# A minibinder against Immunity protein 10

The target was Immunity protein 10 from Oscillatoriales, or possibly one domain of it. Its binding site was a tyrosine-rich face of β-strands, bordered by loops and short helices bearing many acidic residues.

Target sequence: MMVFELCAKRVAIQEELFYIGFSSGEDNEYYFVMQRHEFHKEDALPNVESVYWEIDDECWGEYGGIKEVTLSRDQLIVRFDPSRPNAHKDCDEARIVFSVNNSEFQKLQNTLQKKIMLGYEDKLNLIVEDN

Starting binder, 94 residues: SRPPLLPGRAVLLLFSRPPEERKEILREFMRGASEALARAKDKERALAEFRARARHVIRAYGRANGESEAAERFADRYVKAPPEERARLLEEFL

Structure prediction before any mutation:
Amino acid sequence: MMVFELCAKRVAIQEELFYIGFSSGEDNEYYFVMQRHEFHKEDALPNVESVYWEIDDECWGEYGGIKEVTLSRDQLIVRFDPSRPNAHKDCDEARIVFSVNNSEFQKLQNTLQKKIMLGYEDKLNLIVEDN
Amino acid sequence: SRPPLLPGRAVLLLFSRPPEERKEILREFMRGASEALARAKDKERALAEFRARARHVIRAYGRANGESEAAERFADRYVKAPPEERARLLEEFL
Repeated sequence: MMVFELCAKRVAIQEELFYIGFSSGEDNEYYFVMQRHEFHKEDALPNVESVYWEIDDECWGEYGGIKEVTLSRDQLIVRFDPSRPNAHKDCDEARIVFSVNNSEFQKLQNTLQKKIMLGYEDKLNLIVEDN
Repeated sequence: SRPPLLPGRAVLLLFSRPPEERKEILREFMRGASEALARAKDKERALAEFRARARHVIRAYGRANGESEAAERFADRYVKAPPEERARLLEEFL
């Protein structure tokens, strides 16, 4: 079982871009990104319907293969399908620890739930202690 | 076939680095994207991927600077432009 662990010093939450990103620091050497392709008719891209994720390198990006996503107040856990046909990143789970204020957390939760995971709500677990 | 990669790192840089670095981040992305397009064996697929990635990063740049409408118009113009004009168009936008 391969686990990607990240203590995120930077968090990017862009609801209108269907995007969340977490990085280790200013140079973003270690990072985790989740996003959804914004459908643009002129781009005519095949097979971009599912959730896109990326770990540490653009060439390791992948669509789909997510079994479950769990969001708590200070942690994101993404569990990947063990039978996925993915050969790029040998990773079973991503664990991201982050620190954001209440307003940013609400934005993160909304972006993940209403934008990125739209149509995949049955895979999203939200653990909220204090709203 | 494998779907195109999205520009997740470039967007992360645009929103995590100081504002004065945003222009160079966009320049570096477009240089790399143009080189990837030039090297690609499947030109039709590579062009579609280039256009989608470039449009996405330009939109992110616009949102970071509070200029989303201008960036959207520029994105359409940029991705449809001939290769020899893209560098000039980018500098005019910046």

All structures and binding outcomes here were computed, and none came from an experiment.

At the start, the binder's N-terminal loop lay against target Tyr52 and Tyr63, helix 1 crossed target Tyr19 and Tyr31, and helix 3 offered arginines to the acidic rim. Each mutant was built on the best design so far, the current lead, and only improvements were carried forward.

## The N-terminal loop and the rim

Under Met30Leu/Arg53His, predicted affinity went down. Binder position 30 made no steady target contact with either side chain, while His53 gave up the arginine's salt bridge to target Glu58. That loss was a plausible cause, though the two mutations were not separated.

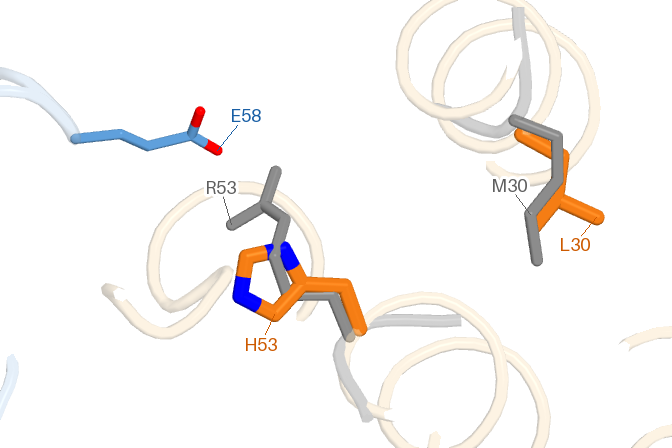
Arg53His and Met30Leu, with old side chains in gray, new ones in orange and target Glu58 in blue. Dashes in these pictures mark polar contacts in a single prediction; a bond that most other predictions lack is treated as absent in the text.

The Arg2Tyr/Phe15Asn mutant seemed, in the model, to have lower affinity than the current lead. Arg2 had hydrogen-bonded to target His88 and the Gly61 backbone, whereas tyrosine only grazed target Pro46 and Asn47. Asn15 gained a hydrogen bond to target Gln14 but lost the phenylalanine's packing against Leu17. Either exchange could have been costly.

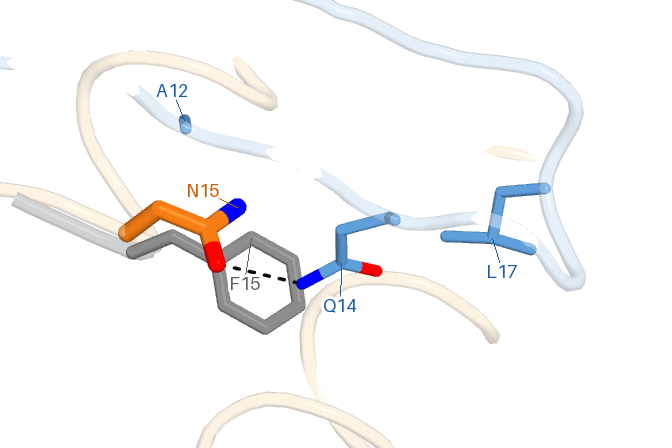
Phe15Asn beside target Ala12, Gln14 and Leu17.

Grafting Glu49Arg onto the current lead loosened its predicted grip. The glutamate had brushed target Leu45, and the arginine found no steady partner despite the acidic rim. Binder Pro3 also lost contact with target Asn47.

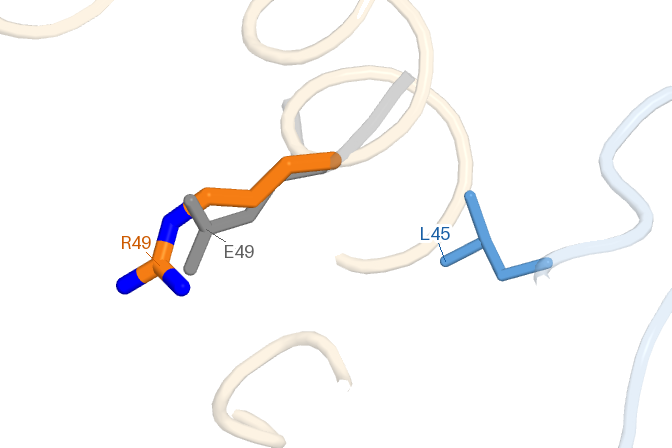
Glu49Arg near target Leu45.

Pro3Lys/Arg53Phe greatly destabilized the modelled complex. Pro3 had rested against target Asn47 and Tyr63, and Arg53 had paired with target Glu58. The mutant could not be placed reliably, so there were no new contacts to interpret.

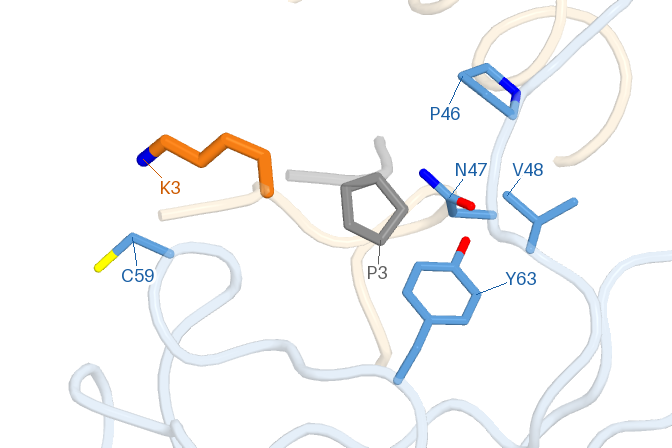
Pro3Lys, laid onto the earlier design's pose, with target Pro46, Asn47, Val48, Cys59 and Tyr63.

## The face of the sheet

According to the model, His56Leu likely enhanced binding, and it became the current lead. A hydrogen bond to target Gln35 gave way to light contact with Leu17 and Gln35, while binder Arg63 gained a hydrogen bond to target Gln14. Leucine may have been cheaper to shield from water than histidine.

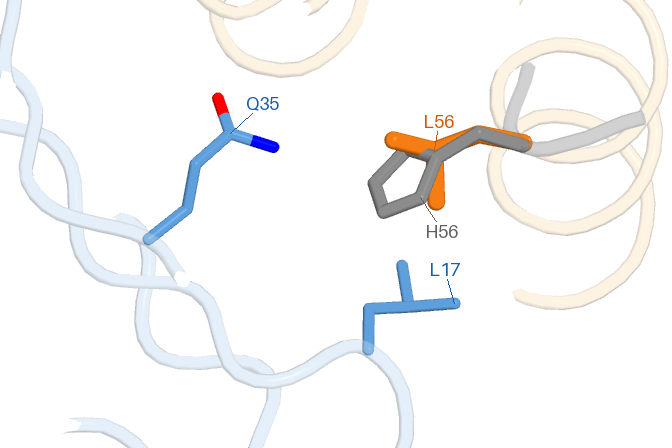
His56Leu with target Leu17 and Gln35.

With Leu12Pro, computed affinity fell. Leucine had covered target Gly21, Ser23 and Tyr31 and made a backbone hydrogen bond to Tyr19; proline merely leaned on that tyrosine. The pose shifted, and binder Pro3 and Pro4 lost contacts. Proline lacks an amide hydrogen and probably disturbed helix 1.

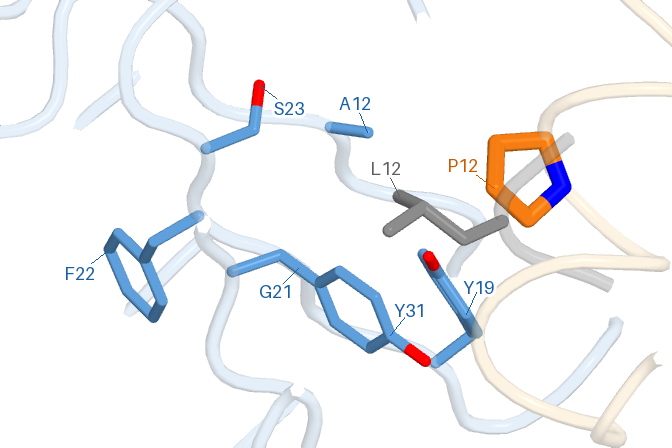
Leu12Pro among target Tyr19, Gly21, Ser23 and Tyr31.

The predicted affinity of Leu6Met/Arg17Lys appeared higher than the current lead's, and both mutations were kept. Leu6 had sat among target Gln35, His37, Tyr52 and Tyr63, whereas methionine lay against Glu54 and Trp60. Lys17 formed a salt bridge with target Asp27, which the arginine had only skimmed. The binder also moved, bringing its Pro7 onto target Tyr52 and shedding contacts from its Pro3 and Pro4. Neither mutation could be credited alone.

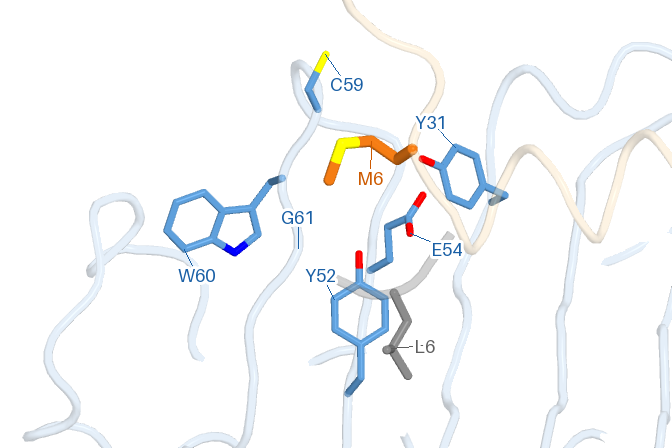
Leu6Met, with the old binder laid onto the new pose, near target Tyr52, Glu54 and Trp60.

Arg53His by itself stabilized the predicted complex and joined the current lead. In the shifted pose, Arg53 had been packing against and hydrogen-bonding to target Tyr63, and histidine kept the hydrogen bond. Binder Ser16 gained packing with target Arg10, although other contacts lapsed, so the source of the gain was unclear. Unlike in the earlier Met30Leu/Arg53His mutant, there was no bridge to target Glu58 to lose, which may explain the different result.

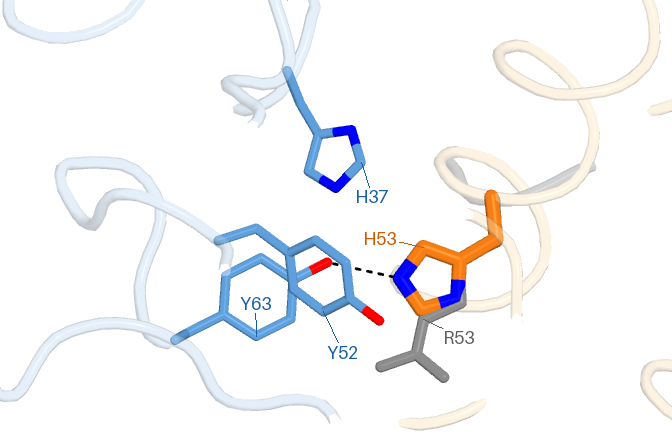
Arg53His with target His37, Tyr52 and Tyr63.

By the model's account, Glu49Arg/Arg51His likely had no effect on binding, and the pair was not kept. Position 49 stayed on target Tyr63 and traded packing against Leu45 for a salt bridge to Glu62. His51 hydrogen-bonded to target Asp43, which arginine had hardly reached. These polar contacts may only have repaid the cost of displacing water.

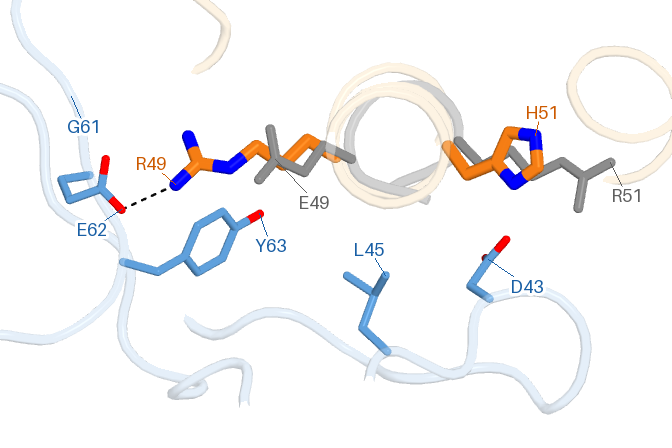
Glu49Arg and Arg51His with target Asp43, Leu45, Glu62 and Tyr63.

## The start of helix 1 and its neighbours

Under Gly8Leu, predicted affinity dropped sharply. The backbone hydrogen bonds to target Tyr19 and Glu54 survived, and the new side chain pressed against target Tyr19, Val33 to Gln35, and Tyr52 to Glu54. The added contacts probably reflected crowding where glycine had let the helix sit close to the sheet.

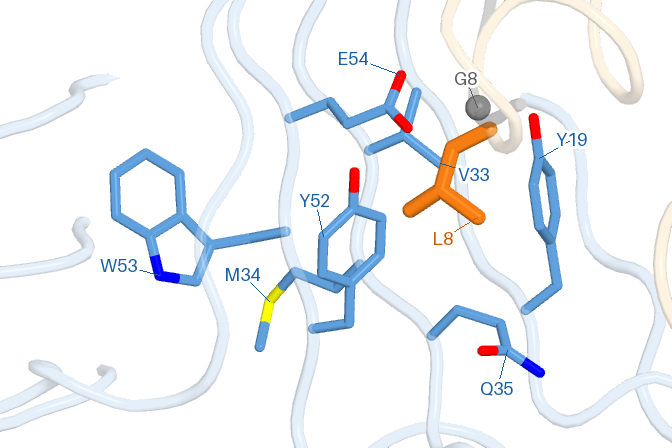
Gly8Leu among target Tyr19, Val33, Gln35, Tyr52 and Glu54.

Pro7Asn/Ala60Tyr showed far lower computed affinity than the current lead. Asn7 exchanged proline's packing against target Tyr52 for a hydrogen bond to Gln35. Tyr60 engaged target Leu17 and its backbone, where alanine had made glancing contact, while binder Arg59 lost its bond to the target Glu16 backbone. Losing a rigid helix start or adding bulk could each have hurt.

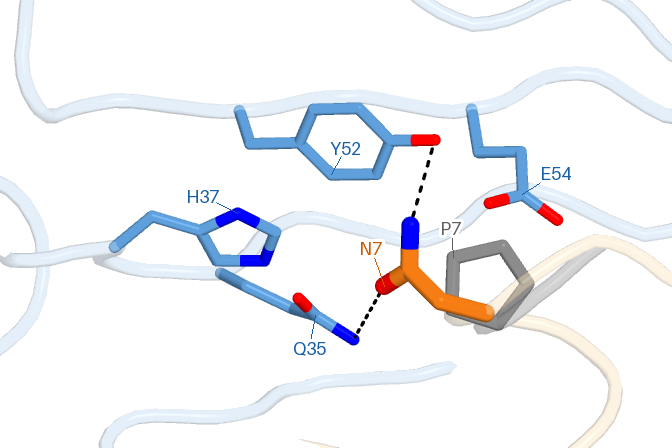
Pro7Asn with target Gln35, His37, Tyr52 and Glu54.

Adding Pro4Asp/Arg55Glu to the current lead weakened its modelled grip. Asp4 lost proline's faint contact with target Cys59. Glu55 hydrogen-bonded to target His40 where arginine had no steady partner, but binder Arg59 lost its salt bridge to target Glu38. Extra negative charge probably suited this acidic surface poorly.

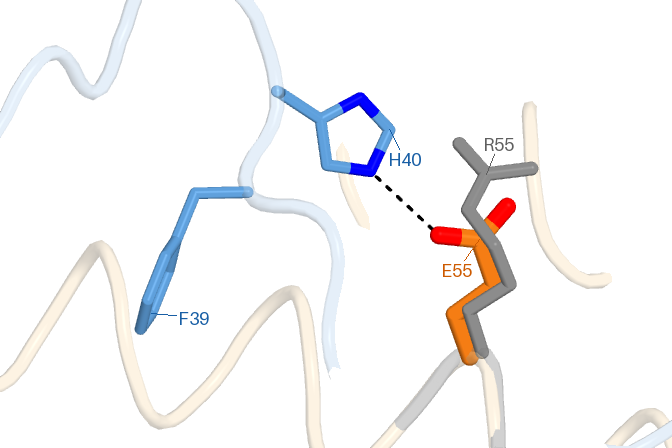
Arg55Glu beside target Phe39 and His40.

Met6Gly/Leu56Phe destabilized the computed complex. Methionine's packing against target Glu54 and Cys59 dwindled to passing contact, and position 56 swapped target Leu17 for Tyr19 while keeping Gln35. New contacts with target Trp60 elsewhere did not compensate. A floppier loop or an oversized ring could have been responsible.

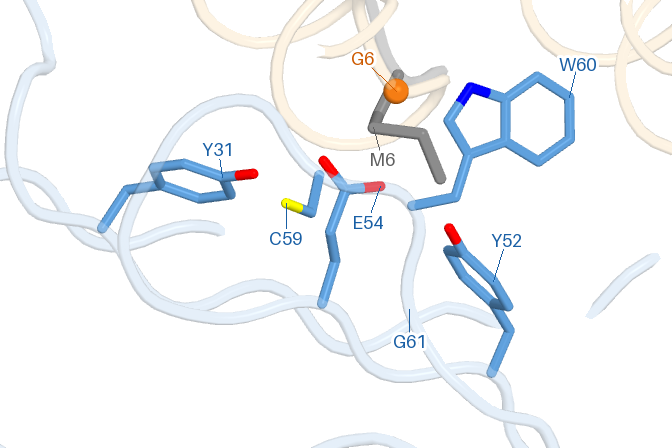
Met6Gly near target Glu54, Cys59 and Trp60.

## Along helix 3

The model suggested that Arg45Tyr/Arg51Met left binding about the same, so the current lead stood. Both positions remained marginal: 45 went from grazing target Pro46 and Asn47 to grazing Tyr63, and 51 from target Asp43 to Leu45. Neither seemed to bear much load.

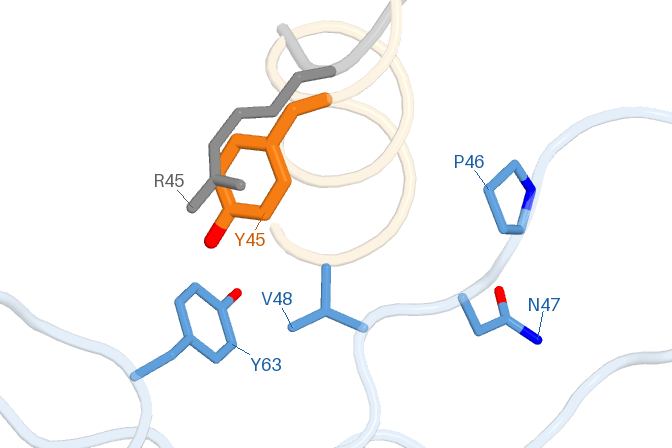
Arg45Tyr with target Pro46, Asn47, Val48 and Tyr63.

With Leu56Phe/Arg59Gln, expected affinity went down. Phe56 added target Tyr19 and His37 to the leucine's contacts. Gln59, however, lost the salt bridge to target Glu38 and the hydrogen bond to the Glu16 backbone, and scarcely reached Leu17. Those losses looked important, but phenylalanine had now appeared in two poorer mutants and might have shared the blame.

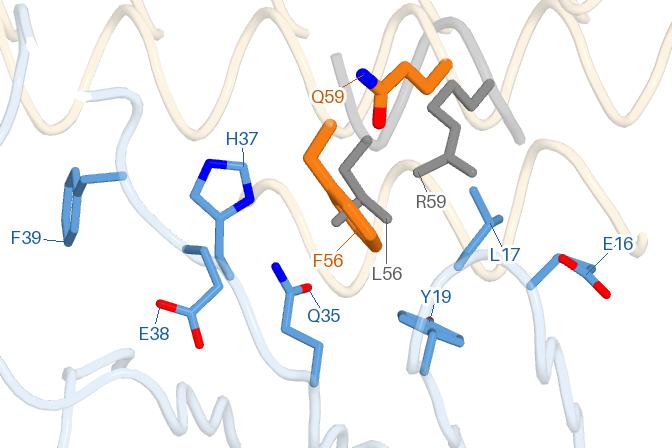
Leu56Phe and Arg59Gln with target Glu16, Leu17, Tyr19, Gln35, His37 and Glu38.

The Arg63His mutant seemed to match the current lead in predicted affinity and was not adopted. Histidine still lay against target Glu16 and Leu17, without the Glu16 salt bridge or the Gln14 hydrogen bond. Those polar links were apparently dispensable.

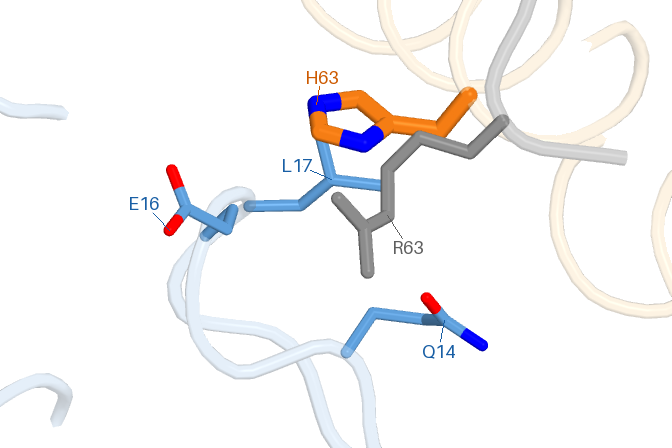
Arg63His beside target Gln14, Glu16 and Leu17.

Putting His53Met into the current lead loosened its computed hold. Methionine packed against target His37 and Tyr63 but lost the hydrogen bond to Tyr63. Since arginine had made that bond too and still trailed histidine, the position seemed to favor compactness as well as polarity.

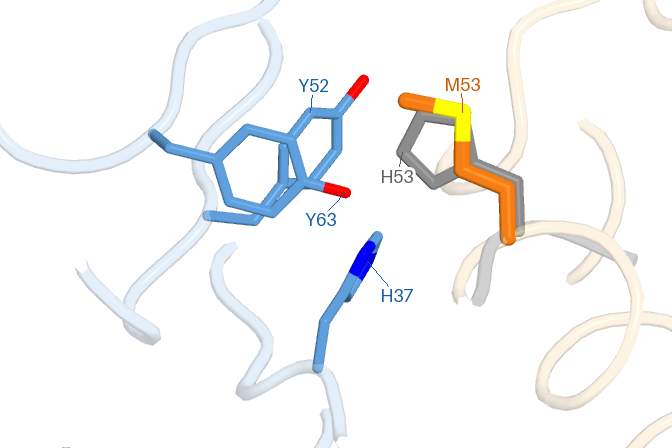
His53Met with target His37, Tyr52 and Tyr63.

## The body of helix 1

Phe15Met left the complex's predicted stability essentially unchanged and was not carried forward. Both side chains rested on target Gln14, suggesting that this contact did not need an aromatic ring.

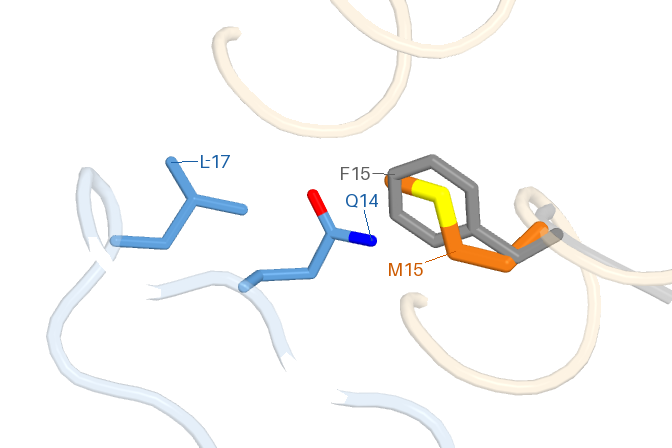
Phe15Met near target Gln14 and Leu17.

From what the model said, Val11Trp/Leu12Ile likely diminished binding by a wide margin. Trp11 extended beyond valine's partner, target Tyr19, to Leu17 and hydrogen-bonded to Gln35. Ile12 kept target Tyr31 and Val33 but left Gly21 for Ser23 and Glu29. The pose shifted, and binder Met6 and Pro7 lost their packing, perhaps because the reshaped helix face no longer fitted the sheet.

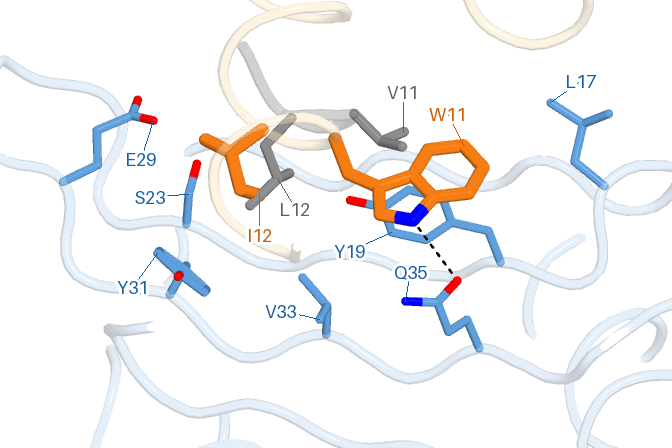
Val11Trp and Leu12Ile with target Leu17, Tyr19, Ser23, Tyr31, Val33 and Gln35.

## The interface as a whole

The best design was Leu6Met/Arg17Lys/Arg53His/His56Leu, predicted to bind far better than the start.

Final sequence: SRPPLMPGRAVLLLFSKPPEERKEILREFMRGASEALARAKDKERALAEFRAHARLVIRAYGRANGESEAAERFADRYVKAPPEERARLLEEFL

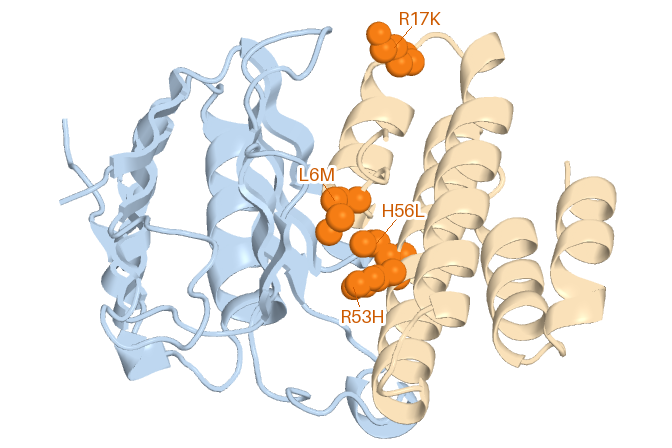
The final complex, with the target pale blue, the binder pale orange and side chains that differ from the start as orange spheres.

The predictions favored a binder whose helix 1 sat close against the sheet. Gly8 offered its backbone to target Tyr19 and Glu54, surrounded by moderately sized nonpolar residues: Met6 on target Glu54 and Cys59, Pro7 on target Tyr52, Val11 on target Tyr19, and Leu12 on target Gly21, Tyr31 and Val33.

On helix 3, they favored histidine at 53 to bond with target Tyr63, leucine at 56 against target Leu17 and Gln35, and probably arginine at 59 to pair with target Glu38. Binder positions 15, 45, 51 and 63 each tolerated a substitution.

The predictions argued against bulk at binder position 8 and proline at 12. With less certainty, because the mutations came in pairs, they also disfavored large aromatics at 11, 56 and 60 and added acidic residues. Extra contacts alone were a poor guide to predicted affinity for this target.